Tuning a minibinder against a DinB family protein

The starting design is a 94-residue minibinder that lays its first and third helices, and the loop after helix 1, against a largely helical face of a DinB family protein from a Chloroflexota bacterium.

Target: MSDSETSRRWLMKALREASGEMYDLMMRALRDSMPDAEALINRAWRHETISAWQLGHLLFQDVEDLPLHDYEWLEQVNVPDCYEQLREWYSTREQISAVLYMISSFEWERTANHRFQGELSVESIVRSMHQTDLEILNTLRAQLQPT

Starting binder: MSREEREERLEVIEEKFEAVKAELHEKFRIFYLGGDSVDLTKEEKKEILEDIVSQFEEVRDAILEVYDPDDEEANDLLYDTEVLIELLEYLAEQ

In silico complex, binder last:
Amino acid sequence: MSDSETSRRWLMKALREASGEMYDLMMRALRDSMPDAEALINRAWRHETISAWQLGHLLFQDVEDLPLHDYEWLEQVNVPDCYEQLREWYSTREQISAVLYMISSFEWERTANHRFQGELSVESIVRSMHQTDLEILNTLRAQLQPT
Amino acid sequence: MSREEREERLEVIEEKFEAVKAELHEKFRIFYLGGDSVDLTKEEKKEILEDIVSQFEEVRDAILEVYDPDDEEANDLLYDTEVLIELLEYLAEQ
Repeated sequence: MSDSETSRRWLMKALREASGEMYDLMMRALRDSMPDAEALINRAWRHETISAWQLGHLLFQDVEDLPLHDYEWLEQVNVPDCYEQLREWYSTREQISAVLYMISSFEWERTANHRFQGELSVESIVRSMHQTDLEILNTLRAQLQPT
Repeated sequence: MSREEREERLEVIEEKFEAVKAELHEKFRIFYLGGDSVDLTKEEKKEILEDIVSQFEEVRDAILEVYDPDDEEANDLLYDTEVLIELLEYLAEQ
């Protein structure tokens, strides 16, 4: 197994392992009225939604350019309440995970251009999801009581 | 069972695993992650996903019949199969 294949499998496992913990901690943050709980959930939801759009375009629509409507466009649509955002985040994460477990190494390397972010690949989008997971988890773990 | 027989059976199982994955990939192109829209009901999508889950369950069971816990490649195949079953069962109920 190549170094890039090993790294991708680790990343896929990390996303899977984070999904349950993040769902539980974000739900607990809402129920415990943690300061900034809604902002953290909104950040997770927006990032996951945009990532799903970008991955869908890269993998299934053969585009040269990715959608320009990142966070600004998403704010202009009907934003669901925080509990629905959390449910949608989890459902989207499960869909992305299933996609990642079925695509080839070649598909991991597919790229398209984003006007402001430059060239993005499936792999770079997934790494950004992982980084966002880590940032949100670090905040949640620091502010919630251990169980 | 000999080592050679186990390895031959695992190769056939891997071929089935890849075939089921290719079917799943085609279905995801149709109705997930911004793929082409098809007017499928929630029930129709559930039935499609449950059929694919059933095929992965056959793969899982076949792996377990020849399972050697020291075979790292078989362990990876089993793990991936079980993850896909779990993910698809969740998605089938959405």

Helix 1 of the binder covers a greasy patch made of the target's F60, A98, V99 and M102, and the loop reaches target A52 and Q95. Helix 3 runs from the target's basic R9, K13 and R16, past Y101, to E94. Every structure and outcome here is computed rather than measured. Mutations always refer to the binder, and each round is made on, and compared with, the best design so far, the incumbent.

Round 1. The predicted binding call for Y32H+D76N+L84Y is a large loss. The replaced residues lay against target Q95, R9 and Y101, respectively. The variant has no reliable docked position, so we cannot tell which contact fails, and the start remains the incumbent.

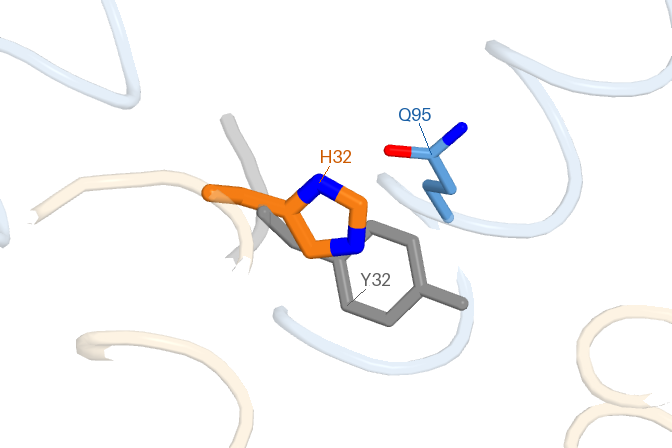
Y32H near target Q95, with the variant laid onto the earlier design's pose; in close-ups the old side chain is gray, the new one orange and target residues blue. Dashes in these pictures mark polar contacts in a single prediction; some don't hold up in repeat predictions, and the text doesn't count them.

Round 2. Y79A+Y90H+Q94V is a large predicted loss for binding and is dropped. Alanine gives up the contacts binder Y79 made with target K13 and Y101. Binder H90 hydrogen-bonds to target E94 but leaves the target's own Y90 and S91, while binder position 94 only grazes S91 either way. Shrinking two aromatics plausibly costs too much buried surface.

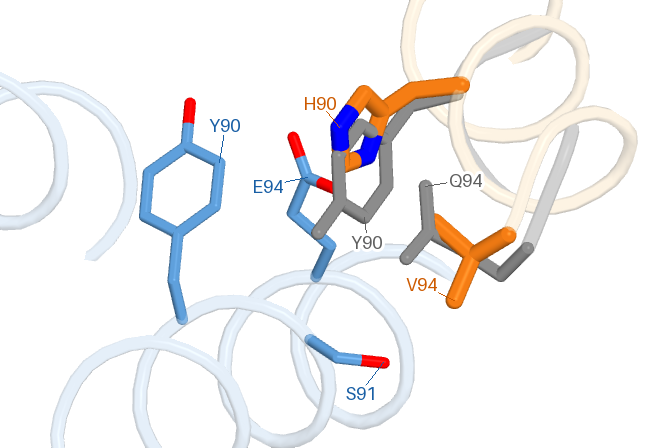
Y90H and Q94V with the target's Y90, S91 and E94.

Round 3. Per the model, binding after I30Y+D76N+Y79E moves upward, giving a new incumbent. Binder E79 forms salt bridges with target R9 and K13, where tyrosine offered only packing. N76 rests on R9 as the aspartate did, and position 30 stays clear of the target. An acid among basic residues is the likeliest explanation, though it is not isolated. Evidently D76N can be tolerated, despite round 1.

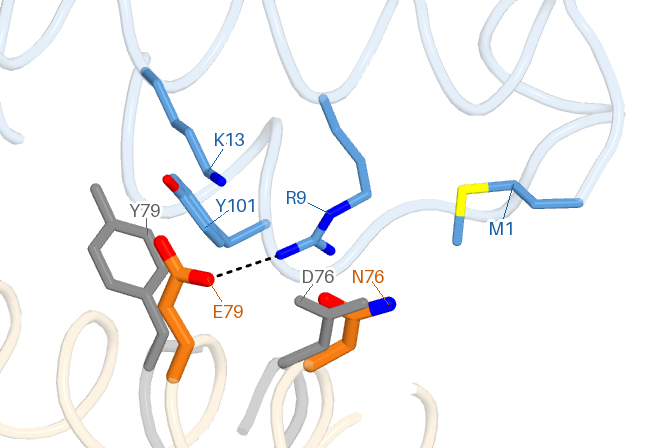
Y79E and D76N with target M1, R9, K13 and Y101.

Round 4. The F28H+L87W+Y90L variant may well bind far less tightly than the incumbent, by the model's estimate, and is discarded. No dependable pose emerges. Binder F28 had covered target V99 and M102, L87 lay on E94, S97 and A98, and Y90 reached the target's Y90. A polar ring on the greasy patch, a crowding tryptophan or the lost tyrosine could each be responsible.

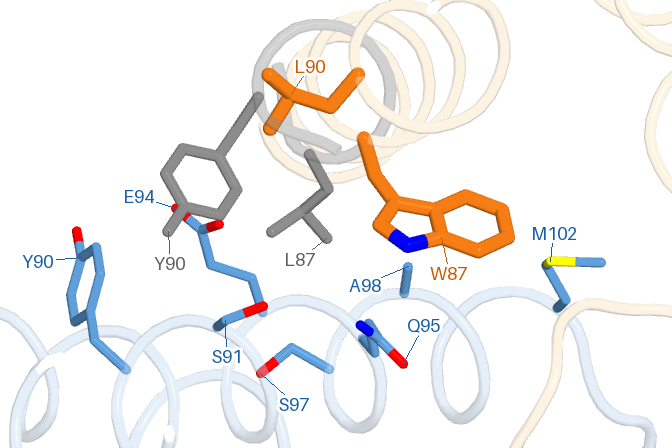
L87W and Y90L with target Y90, S91, E94, Q95, S97, A98 and M102.

Round 5. If you make F17L+H25K+L33P, predicted binding goes up, and all three are carried forward. Binder K25 keeps the histidine's packing on target F60 and M102 but turns its hydrogen bond to E107 into a salt bridge. Lysine suits such a spot, with a greasy stem and a charged tip. At binder position 33, proline trades a backbone hydrogen bond to target Q95 for packing on A52, and neighboring Y32 gains target I96. Position 17 makes no lasting contact. Both the charge pair and a stiffer loop may help.

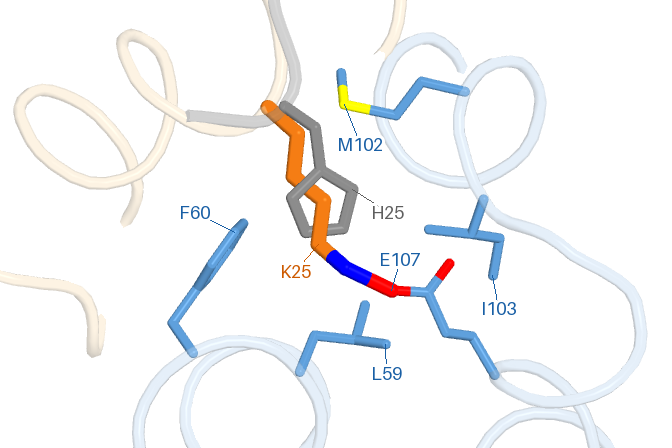
H25K with target L59, F60, M102, I103 and E107.

Round 6. Carrying Y32F+P33L, the binder forms a modelled interaction that roughly matches the incumbent's, so nothing is adopted. Binder Y32 by now nestles among target A52, G56, F60, Q95, I96 and V99, hydrogen-bonding to the A52 backbone. Phenylalanine loses that bond but keeps the packing and adds target L55, while leucine at 33 extends to T49 and W53. The ring seems to matter more than its hydroxyl.

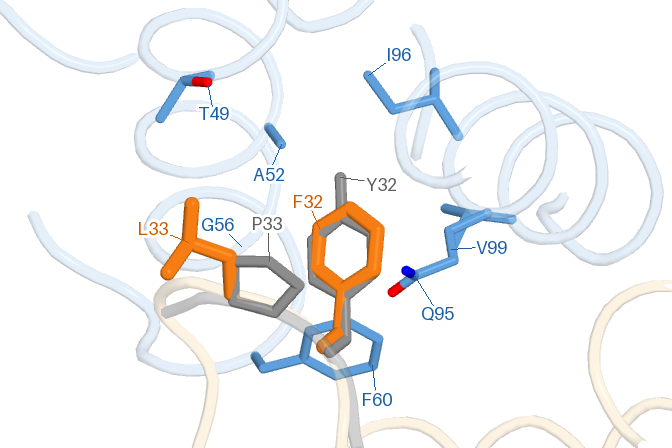
Y32F and P33L with target T49, A52, G56, F60, Q95, I96 and V99.

Round 7. The computed call for F31Y+E79A+D80E is a heavy loss, and the incumbent stands. Alanine removes the bridges to target R9 and K13. Binder E80, though still acidic, loses the aspartate's bridge to R9 and only brushes Y101. Position 31 hardly meets the target with either ring, so the missing charge pairs are the probable cause.

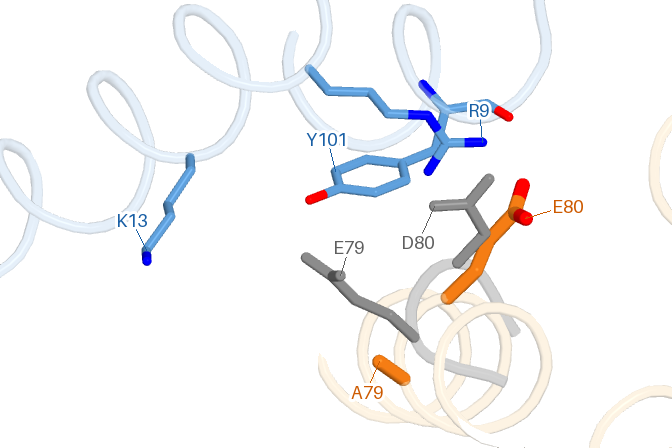
D80E and E79A with target R9, K13 and Y101.

Round 8. K21S+Y32T is a steep loss for predicted binding and is set aside. Serine scarcely reaches target M102, where the lysine rested. Threonine touches target F60 and hydrogen-bonds to Q95 but vacates the rest of the tyrosine's pocket. I suspect the unfilled pocket, although the shorter residue at 21 may contribute.

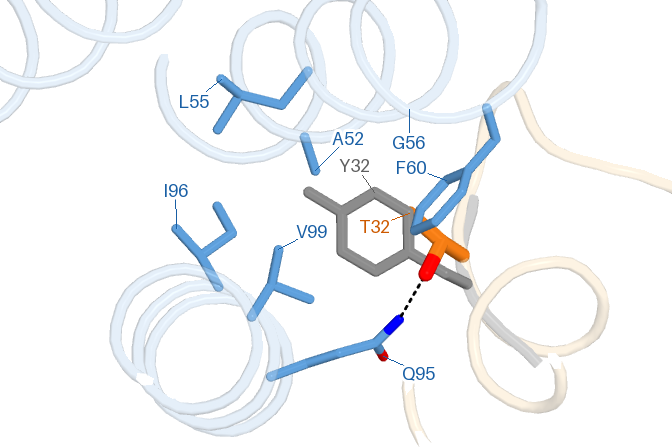
Y32T with target A52, L55, G56, F60, Q95, I96 and V99.

Round 9. Modelled binding after K21F+L24Y+R29I moves neither up nor down to speak of, leaving the incumbent in place. Both new rings lie on target M102, like their predecessors. Isoleucine drops the arginine's packing and backbone hydrogen bond at target F60. Binder F28 gains F60 and loses M102, and Y32 lets go of A52, so gains and losses may cancel.

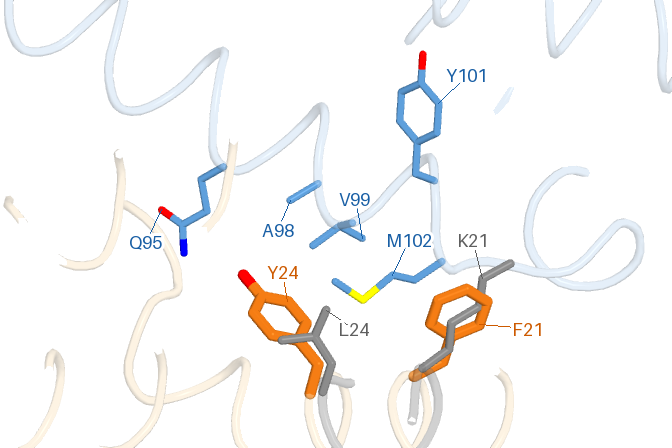
L24Y and K21F with target Q95, A98, V99, Y101 and M102.

Round 10. The R29P+P33G+V83L variant is expected to bind much less tightly and is rejected. Binder L83 keeps the valine's partners, target R16 and Y101. P29, however, barely reaches target F60, G33 leaves A52, and binder F28 comes off Q95, V99 and M102. Since round 9 tolerated losing the arginine, proline in a helix and a floppier loop are the more natural suspects.

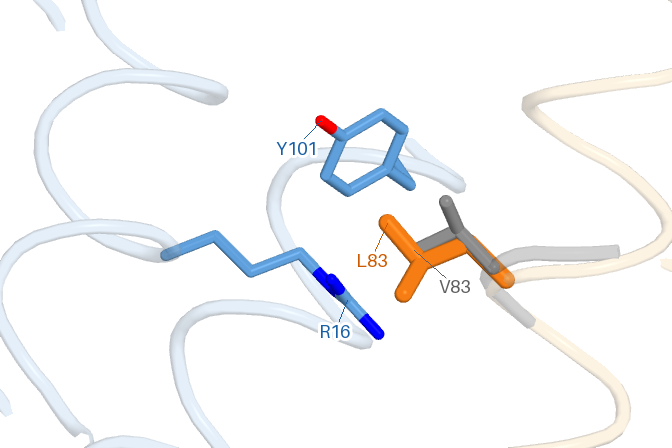
V83L with target R16 and Y101.

Round 11. Make F28T+E79D+L87M and computed binding falls sharply, so the incumbent stays. Threonine abandons the target's greasy patch, and binder Y32 slips from target A52 and G56. Aspartate, one carbon shorter than glutamate, no longer bridges to target R9 or K13, suggesting that reach matters along with charge. Methionine keeps the leucine's contacts and adds target Y101, evidently without compensating.

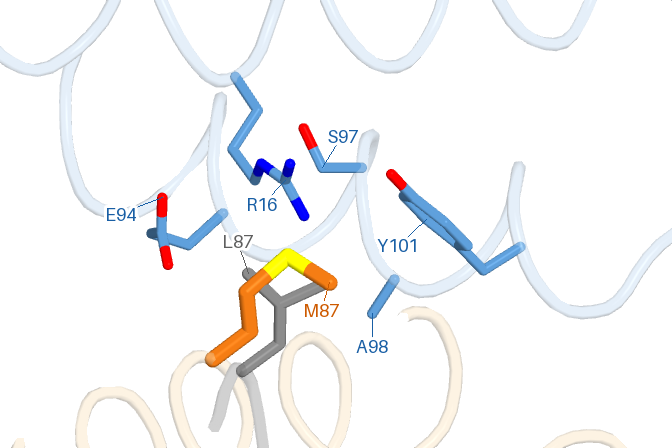
L87M with target R16, E94, S97, A98 and Y101.

Round 12. Carrying F28D+R29Q+L91H, the binder forms a far weaker predicted interaction and goes no further. Neither D28 nor Q29 holds on to the target, whereas binder H91 packs on target E94 and Q95 as leucine did. A carboxylate is a poor partner for target V99 and M102, and losing F28 again looks like the main cost.

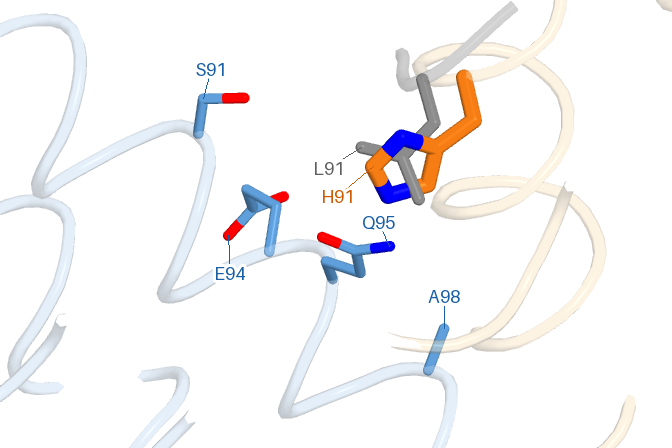
L91H with target S91, E94, Q95 and A98.

Round 13. The predicted call for L24H+Y32F+L91Y is essentially no change, and the incumbent is kept. Binder F32 fills its pocket as in round 6. H24 only skims target M102, which binder F56 now touches, and Y91 keeps target Q95 but loses E94. Positions 24 and 91 appear fairly forgiving.

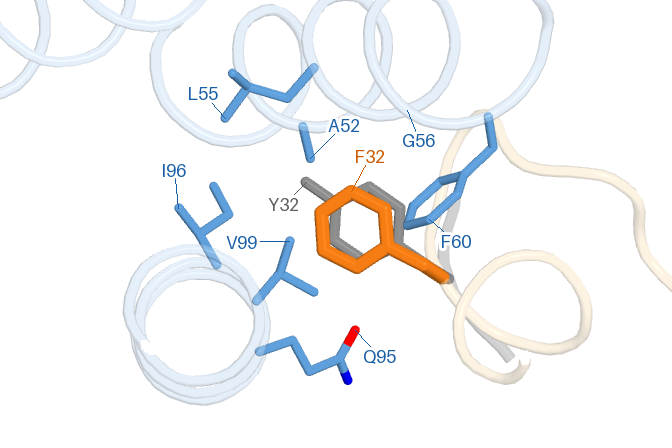
Y32F with target A52, L55, G56, F60, Q95, I96 and V99.

Round 14. K25N+Y32F+L84F is a loss for modelled binding and is not retained. Asparagine forfeits the salt bridge to target E107 and most of the contact with F60 and M102. Binder F84 keeps target Y101 but exchanges A98 for M102. F32 sits as it did in two neutral variants, which points toward the other mutations.

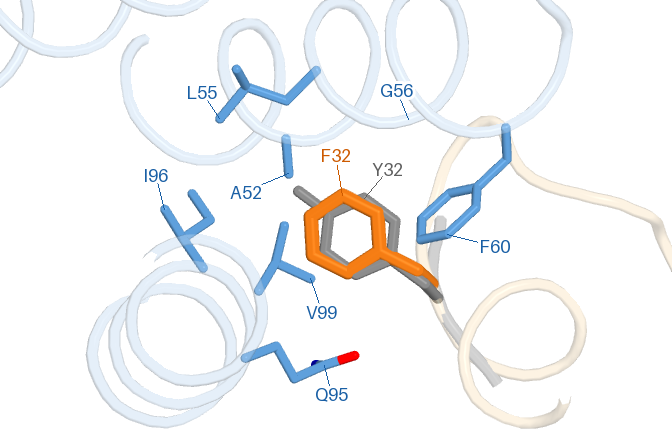
Y32F among target A52, L55, G56, F60, Q95, I96 and V99.

Round 15. Per the model, binding after E72A+V83A+L84K moves steeply downward, and the incumbent survives. The variant finds no convincing pose. Binder E72 only grazed target M1, but V83 and L84 both lay against Y101, also reaching R16 and A98, respectively. Shrinking one and charging the other probably spoils that hydrophobic seat.

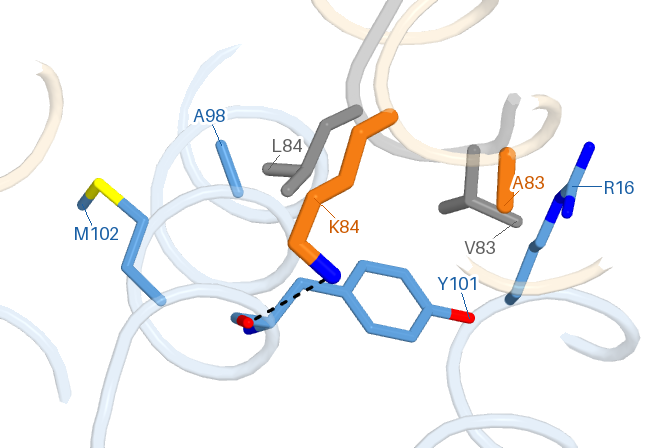
L84K and V83A with target R16, A98, Y101 and M102.

Round 16. The E18D+L87A variant may well bind more tightly, according to the prediction, and becomes the incumbent. Position 18 stays off the target, and alanine retains little of the leucine's packing on target E94, S97 and A98. Meanwhile binder E79 swaps its salt bridge to target K13 for packing, and gains packing and a hydrogen bond on Y101. Less bulk may let helix 3 settle differently, but the contacts do not clearly explain the gain.

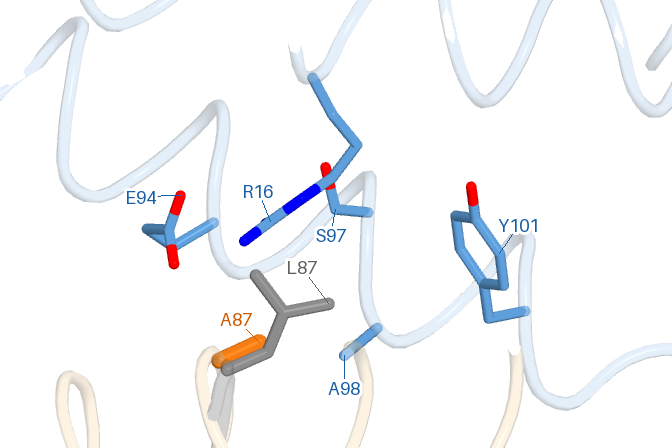
L87A with target R16, E94, S97, A98 and Y101.

The round 16 design is the best overall, with a confidently modelled interface and far better predicted binding than the start. It carries F17L+E18D+H25K+I30Y+L33P+D76N+Y79E+L87A.

Final binder: MSREEREERLEVIEEKLDAVKAELKEKFRYFYPGGDSVDLTKEEKKEILEDIVSQFEEVRDAILEVYDPDDEEANNLLEDTEVLIEALEYLAEQ

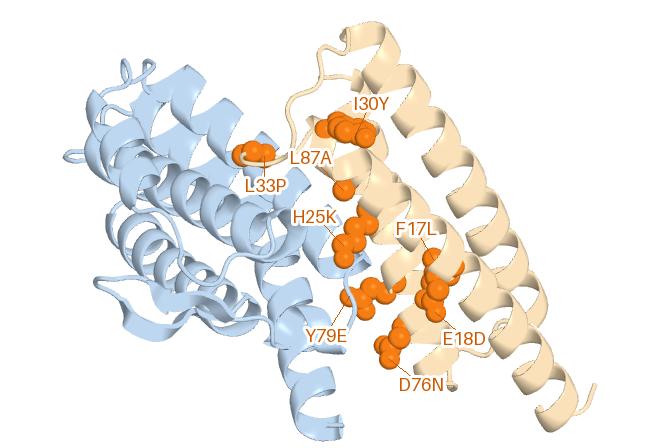
The whole final complex, with the target pale blue, the binder pale orange and side chains that differ from the start as orange spheres.

What the predictions favor, allowing that mutations always came in groups, is a hydrophobic center flanked by matched charges. The center wants binder F28 over target V99 and M102, and tyrosine or phenylalanine at 32 in the pocket by target A52, G56 and F60, followed by proline or leucine. On one flank, binder K25 pairs with target E107. On the other, binder E79 and D80 meet target R9, and binder E86 meets R16. Modest aliphatic residues at 83 and 84 suit target Y101, alanine is preferred at 87, and binder Y90 is worth keeping against the target's Y90, S91 and E94. Positions 24 and 91 allow more variety.

The predictions argue against small or polar replacements at 28 and 32, shortened side chains at 21, 25 and 79, a longer acid at 80, proline at 29, glycine at 33, bulk or charge at 84, and large residues at 87.